The binder covers a surface made of a helix and neighbouring loops, where greasy side chains lie among charged ones. That surface belongs to a response regulatory domain-containing protein from Donghicola. All structures and binding outcomes here are computational estimates, and none has been measured.

Target sequence: MTDQKTLRVLIVEDEPIVAMDLAEMVEGWGHNVVGPASKRANGVALAESEDIDFAILDVNLGRGETSEAIAAALRARGIRFMFLSAHKAAAIDFCMGEDVMQKPVIVSQLETRLQDFADTTFSQQAI

Starting binder sequence: HNLTPEERERETLKEAGEVLADLKLYTRRQVKRLAAEGKTEKEIREAHKAAARNMRADLKSYGVFSPKLIDEMLKEVKEEFEKAMKEVGF

Predicted complex (target, then binder):
Amino acid sequence: MTDQKTLRVLIVEDEPIVAMDLAEMVEGWGHNVVGPASKRANGVALAESEDIDFAILDVNLGRGETSEAIAAALRARGIRFMFLSAHKAAAIDFCMGEDVMQKPVIVSQLETRLQDFADTTFSQQAI
Amino acid sequence: HNLTPEERERETLKEAGEVLADLKLYTRRQVKRLAAEGKTEKEIREAHKAAARNMRADLKSYGVFSPKLIDEMLKEVKEEFEKAMKEVGF
Repeated sequence: MTDQKTLRVLIVEDEPIVAMDLAEMVEGWGHNVVGPASKRANGVALAESEDIDFAILDVNLGRGETSEAIAAALRARGIRFMFLSAHKAAAIDFCMGEDVMQKPVIVSQLETRLQDFADTTFSQQAI
Repeated sequence: HNLTPEERERETLKEAGEVLADLKLYTRRQVKRLAAEGKTEKEIREAHKAAARNMRADLKSYGVFSPKLIDEMLKEVKEEFEKAMKEVGF
């Protein structure tokens, strides 16, 4: 039994193989995956209803959909998240200071980002 | 502009086939990963049941897949799951 902090991580990504790779990474690090969701409508439904500690949002969801509404739903609940983007953060009109990771995703960088979130959230509250 | 009904159906079936191939790949990868981690057959079956529930919800959200098509896709996913279970010794 590990003493690692277990996060519930929403994944929103329209390419199924990418979403599955992300889910496997997150689960492999000992966290629980919410979703993954490939479409805006399911992403919003999950962001509004599920118990979520952190979210990973692809910026573009295809067919003219973006993750803007999903980000808004998460902000409304005070849930922290990061964007995955082919572009730098400045190119994301609806980014409001959230973290952005540029694609392609580097596994160790994502692992570190989730670990830093878990450490910050639980260590600060313990002190 | 709108596609003809025949063109629309062809595009839907093409998309369904591409998504199905990915779901089958995910299913095989999940079984093999969990088996390699030492999970029991019961634990792996429960994980697949949860994944299949999520797959159904997400497939519905495409908006263009009929319930019958979704059922057929998930039947193929279940068949791939059982094949992968045999390959890992269950």

Every replacement is in the binder, whose first two helices face the target. Each mutant is built from and compared with the reference, meaning the best design so far.

## Positions 57 and 62

Does A57->G + Y62->F make this binder stickier? A57 grazes target N42, and Y62 rests against target K39.

No, it is predicted to be far less sticky, and no reliable pose emerges. Glycine may loosen the second helix, and phenylalanine lacks tyrosine's hydroxyl, but their effects cannot be separated.

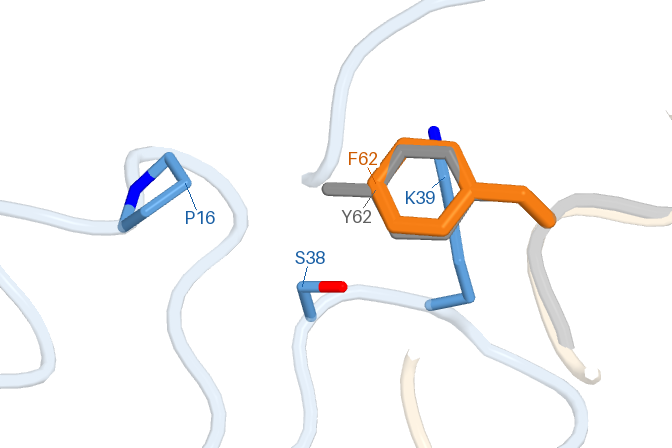
Y62->F overlaid on the reference pose near target P16, S38 and K39, with old side chains gray, new ones orange and target residues blue. Dashes in these pictures mark polar contacts in a single prediction; the text counts only contacts that most of the models share.

## Positions 25 and 26

L25->I + Y26->R: keep or toss? In the first helix, L25 lies against target I17 and Y26 against target M20.

Toss; predicted binding worsens greatly. The binder finds no convincing placement, perhaps because charged arginine covers a methionine less well than an aromatic ring does.

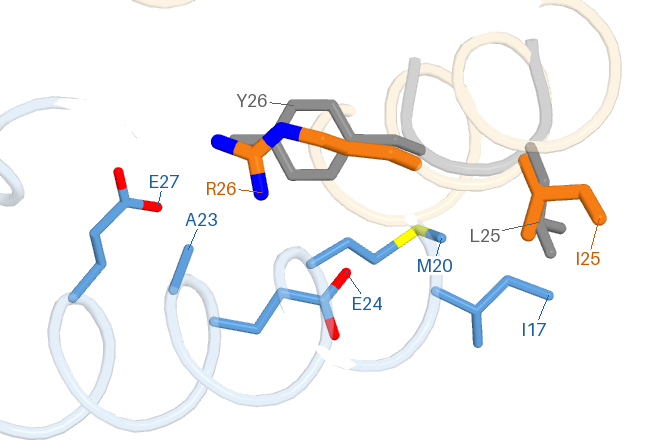
L25->I + Y26->R near target I17, M20 and E24.

## Positions 25 and 29

Which way does L25->F + R29->A shift affinity? L25 touches target I17, while R29 forms salt bridges with target D21 and E24.

Sharply downward, by prediction, with the pose left uncertain. Alanine cannot pair with acids, and the larger phenylalanine may crowd target I17.

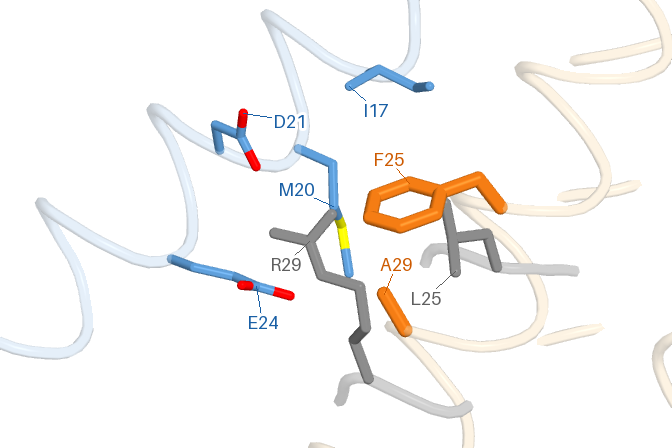
L25->F + R29->A beside target I17, D21 and E24.

## Positions 29 and 62

Does the R29->M + Y62->E mutant gain or lose affinity? R29 pairs with target D21 and E24, and Y62 leans on target K39.

It loses much of its predicted affinity and has no dependable pose. Glutamate might attract the target lysine, but that seems not to repay the loss of both a positive charge and a ring.

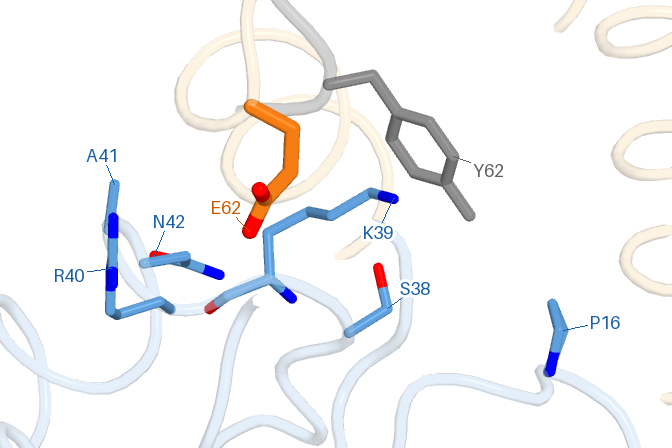
Y62->E overlaid on the reference pose near target S38, K39 and R40.

## Positions 30 and 62

Is complex formation favoured by Q30->L + Y62->D? Q30 brushes target E24, and Y62 contacts target K39.

It is disfavoured in the model, and the placement is unclear. Leucine offers an acid no polar partner, while short aspartate probably cannot cover what tyrosine does.

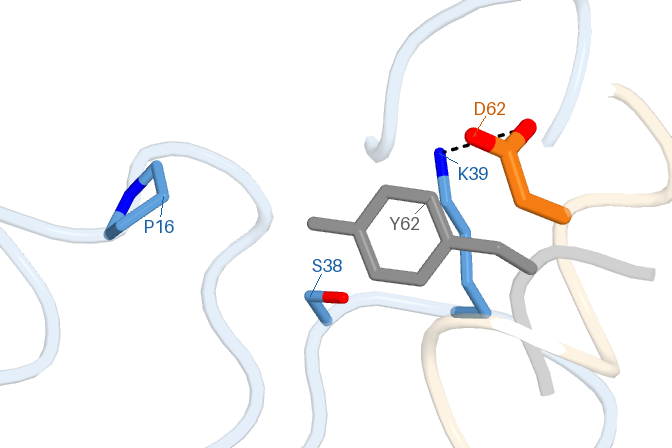
Y62->D near target P16, S38 and K39.

## Positions 25 and 57

What does L25->E + A57->Q do to target engagement? L25 sits on target I17, and A57 just reaches target N42.

Engagement is predicted to weaken, with no trustworthy pose. A charge beside the oily target isoleucine is a plausible cause, though the glutamine may contribute.

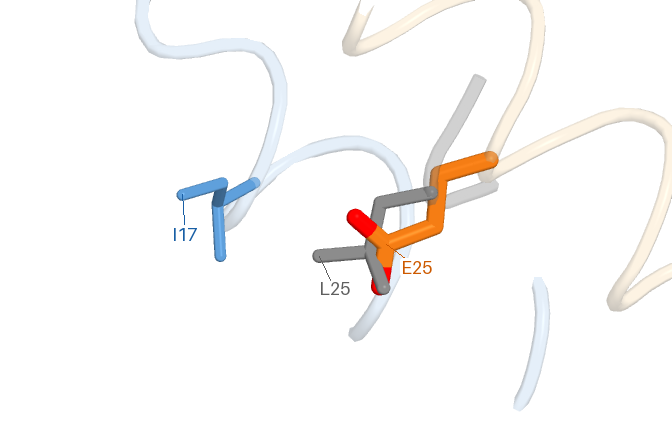
L25->E beside target I17.

## Positions 23 and 62

Does L23->M + Y62->F make the binder stickier? L23 meets target M20, and Y62 meets target K39.

No, predicted stickiness falls steeply and the pose is unresolved. Both replacements are chemically mild, and the contacts offer no explanation. F62 appears in another poor mutant, but never alone.

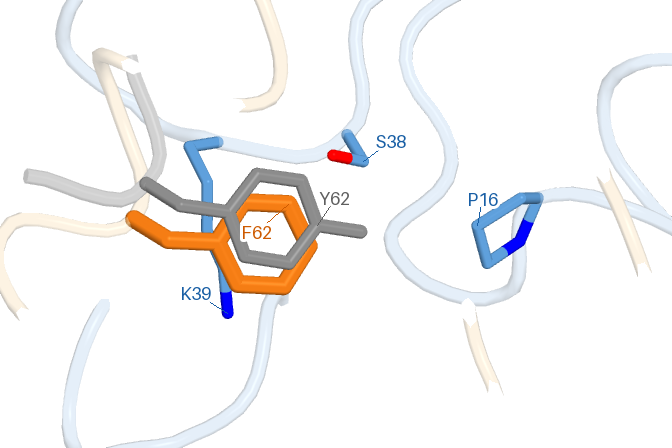
Y62->F near target P16, S38 and K39.

## Positions 22 and 25

Keep or toss D22->I + L25->I? D22 lies over target P16 and I17, and L25 also touches target I17.

Keep; predicted binding improves, and this mutant becomes the reference. I22 retains the old contacts and adds target M20, to which I25 also shifts. Binder Y26 gains a hydrogen bond to target E27, while binder R29 loses its bridge to target D21. Fuller cover of the greasy patch may explain the gain, which belongs to the pair.

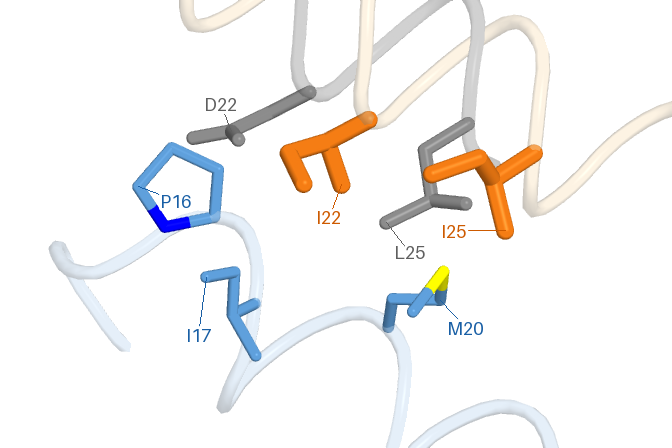
D22->I + L25->I against target P16, I17 and M20.

## Positions 22 and 54

In which direction does I22->D + N54->L move affinity? I22 covers target P16, I17 and M20. N54, in the second helix, hydrogen-bonds to the backbone of target G35 and P36.

Strongly upward, by prediction, giving a new reference that retains I25. The pose shifts, and L54 nestles among target M20, A23, E27, V33 and P36. The restored D22 touches target P16 and I17, binder I25 returns to target I17, and binder E15 pairs with target K39. Burying leucine plausibly helps, but neither replacement is isolated.

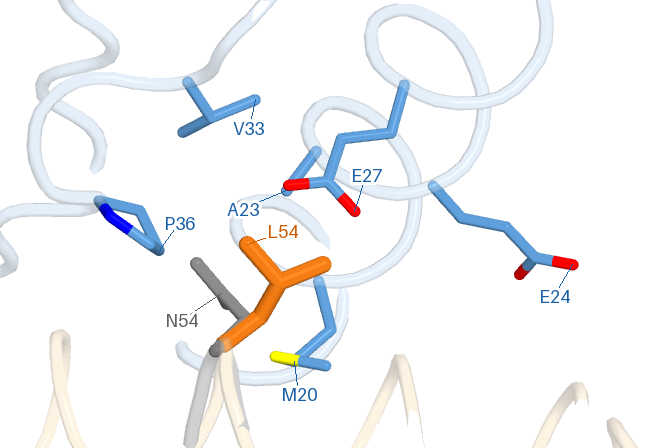
N54->L among target M20, A23, E27, V33 and P36, with the old binder overlaid on the new pose.

## Position 54

Does the L54->K mutant gain or lose affinity? L54 occupies the site lined by target M20, A23, E27, V33 and P36.

It loses predicted affinity heavily. The binder adopts a different pose, with K54 against target V107. The largely nonpolar site probably tolerates a long, charged side chain poorly, despite its glutamate.

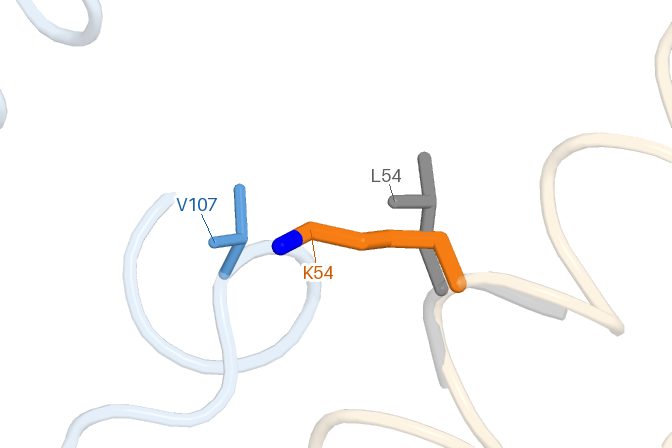
L54->K beside target V107, with the old binder overlaid on the new pose.

## Positions 23 and 51

Does L23->E + A51->E favour or disfavour the complex? L23 skims target P16 and M20, and A51 also skims that methionine.

The complex is strongly disfavoured in the prediction, and no firm pose appears. Even lightly contacting positions may be too sheltered for charges, especially facing an acidic target.

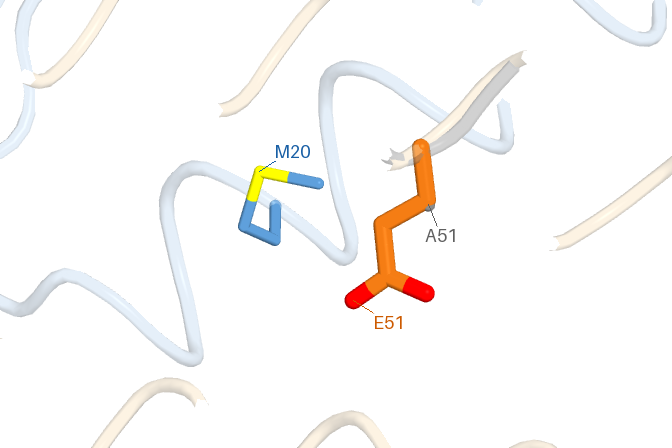
A51->E overlaid on the reference pose beside target M20.

## Position 30

How does Q30->M affect engagement? In this reference, Q30 hydrogen-bonds to target E24.

Predicted engagement is weaker. M30 makes no lasting contact with the target. Methionine cannot donate that hydrogen bond, so this single replacement suggests the bond is useful.

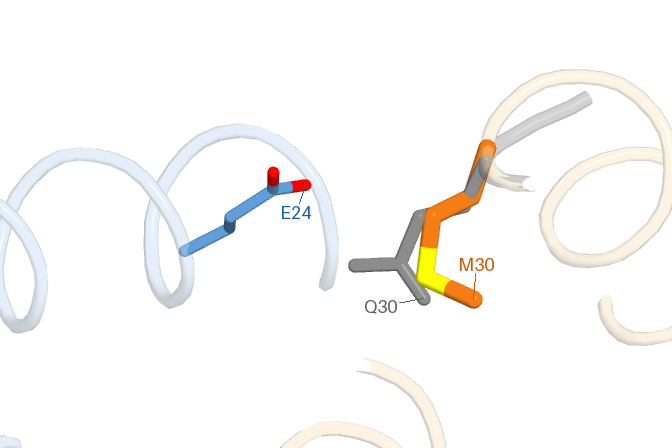
Q30->M near target E24.

## Positions 25 and 55

Is the binder stickier with I25->A + M55->E? I25 presses on target I17, and M55 on target M20.

No, it is expected to be much less sticky, and its placement is uncertain. Shrinking one greasy side chain and charging another probably strips cover from the target's hydrophobic patch.

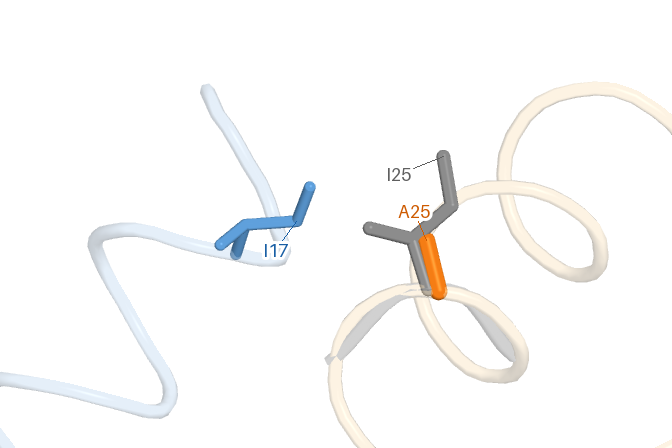
I25->A overlaid on the reference pose beside target I17.

## Position 58

D58->F: keep or toss? D58 touches target P36 and hydrogen-bonds to the backbone and side chain of target S38.

Keep; computed binding improves, and the mutant becomes the reference. F58 spreads across target P16, A19, P36, A37 and S38, while binder S61 gains a hydrogen bond to that serine. A ring against prolines and alanines likely buries enough nonpolar surface to outweigh the aspartate's lost bonds.

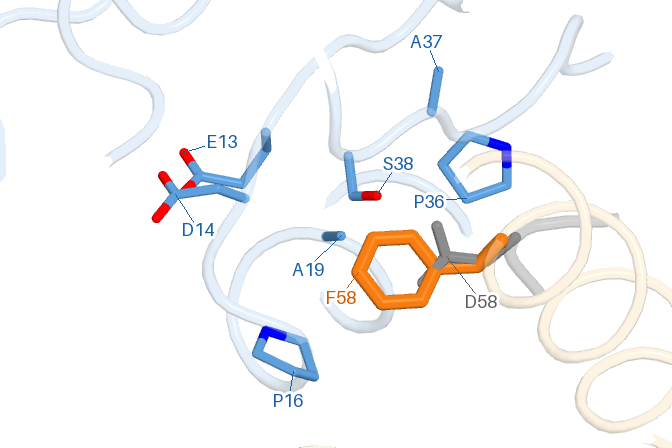
D58->F against target P16, A19, P36, A37 and S38.

## Positions 19 and 23

Which way does affinity go with V19->F + L23->Y? V19 rests on target P16, while L23 lightly touches target P16 and M20.

Far downward, in the prediction. Both rings contact target P16, and Y23 also presses on target M20. However, binder D22 loses target P16, binder Y62 loses target S38, and binder E15 loses its bridge to target K39. The added bulk may push neighbours away.

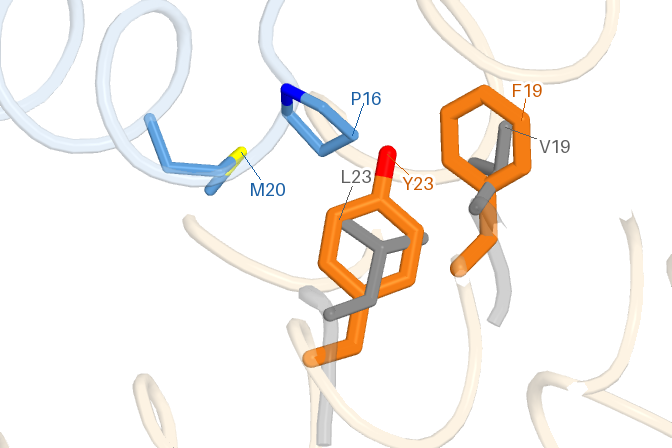
V19->F + L23->Y against target P16 and M20.

## Position 54 and alanine

Does the L54->A mutant gain or lose affinity? L54 contacts target M20, A23, E27, V33 and P36.

Neither; predicted affinity is about conserved, and the reference stays. A54 touches only target P36, but binder L23 and F58 now lean on target M20. They may compensate, making leucine dispensable in this setting.

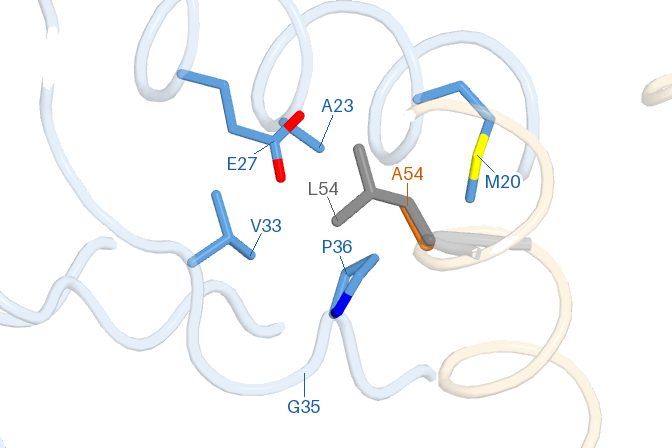
L54->A near target M20, A23, V33 and P36.

## Positions 15 and 57

Is complex formation favoured by E15->W + A57->V? E15 forms a salt bridge with target K39, and A57 grazes target G35 and P36.

Predicted formation is essentially unaffected, so neither replacement is carried forward. W15 lies along target K39 and R63, and V57 meets target G35. These contacts may offset the lost bridge and the lost contact between binder Y62 and target K39.

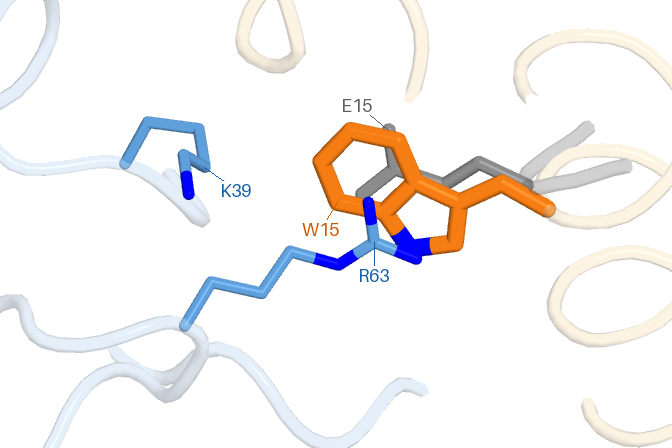
E15->W beside target K39 and R63.

## Position 54 and asparagine

What does L54->N mean for engagement? It restores the starting residue where leucine fills the site around target M20, A23 and V33.

Predicted engagement hardly changes, and L54 stays. N54 touches target M20, A23 and P36 and hydrogen-bonds to target E27, while binder L23 and F58 again reach target M20. With F58 present, the site seems to accept several uncharged side chains.

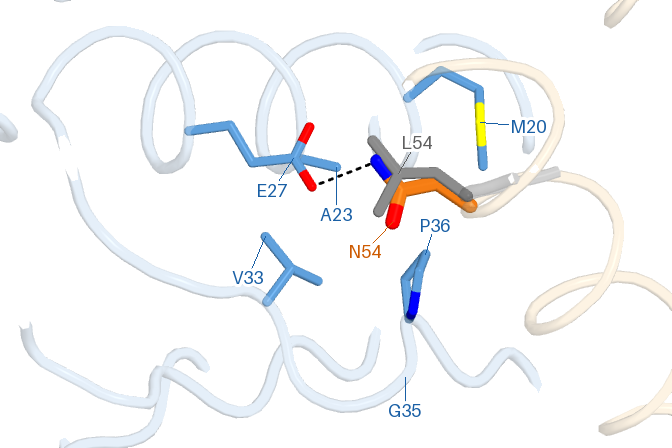
L54->N near target M20, A23, E27 and P36.

## Positions 23 and 30

Does L23->W + Q30->E make the binder stickier? L23 brushes target P16 and M20, and Q30 hydrogen-bonds to target E24.

No, it is predicted to be far less sticky. W23 presses on target P16 and M20 and hydrogen-bonds to the proline's backbone, but E30 sits near the like charges of target D21 and E24. Repulsion and crowding could both contribute.

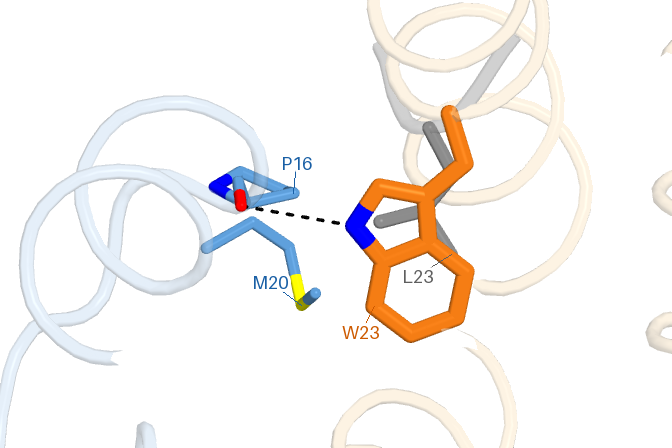
L23->W against target P16 and M20.

## What does this target want?

The best design carries L25->I + N54->L + D58->F. Its modelled interface is confident, and its predicted binding is far better than the starting binder's.

Final sequence: HNLTPEERERETLKEAGEVLADLKIYTRRQVKRLAAEGKTEKEIREAHKAAARLMRAFLKSYGVFSPKLIDEMLKEVKEEFEKAMKEVGF

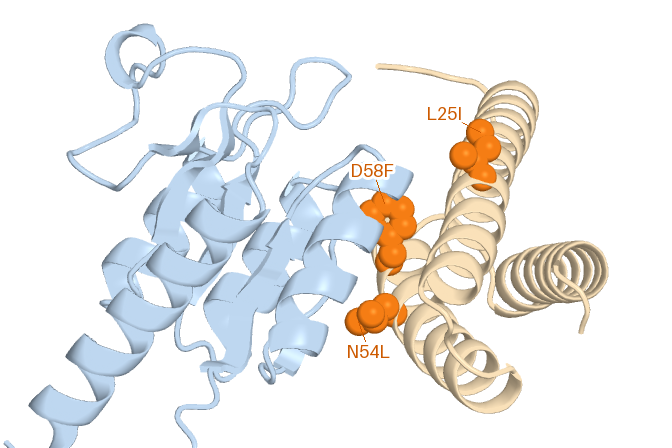
The final complex, with the target pale blue, the binder pale orange and side chains differing from the start as orange spheres.

The predictions favour nonpolar cover over target P16, I17 and M20, supplied by binder V19, I25, Y26 and M55, with D22 alongside. The clearest single gain is a ring at binder position 58, spanning target P16, A19 and the P36 to S38 loop. With that ring present, binder position 54 takes leucine, alanine or asparagine about equally well; lysine, tried without it, fares very poorly.

Target D21, E24 and E27 appear to want positive charges or hydrogen-bond donors, here binder R29, Q30, R33 and R53. Binder S61 and Y62 hold the loop around target S38 and K39.

The predictions argue against new charges beside the greasy patch, acids facing the acidic helix, extra bulk at binder positions 19 and 23, and replacing binder Y26, R29 or Y62. Most of these cautions come from paired replacements, so individual blame remains uncertain.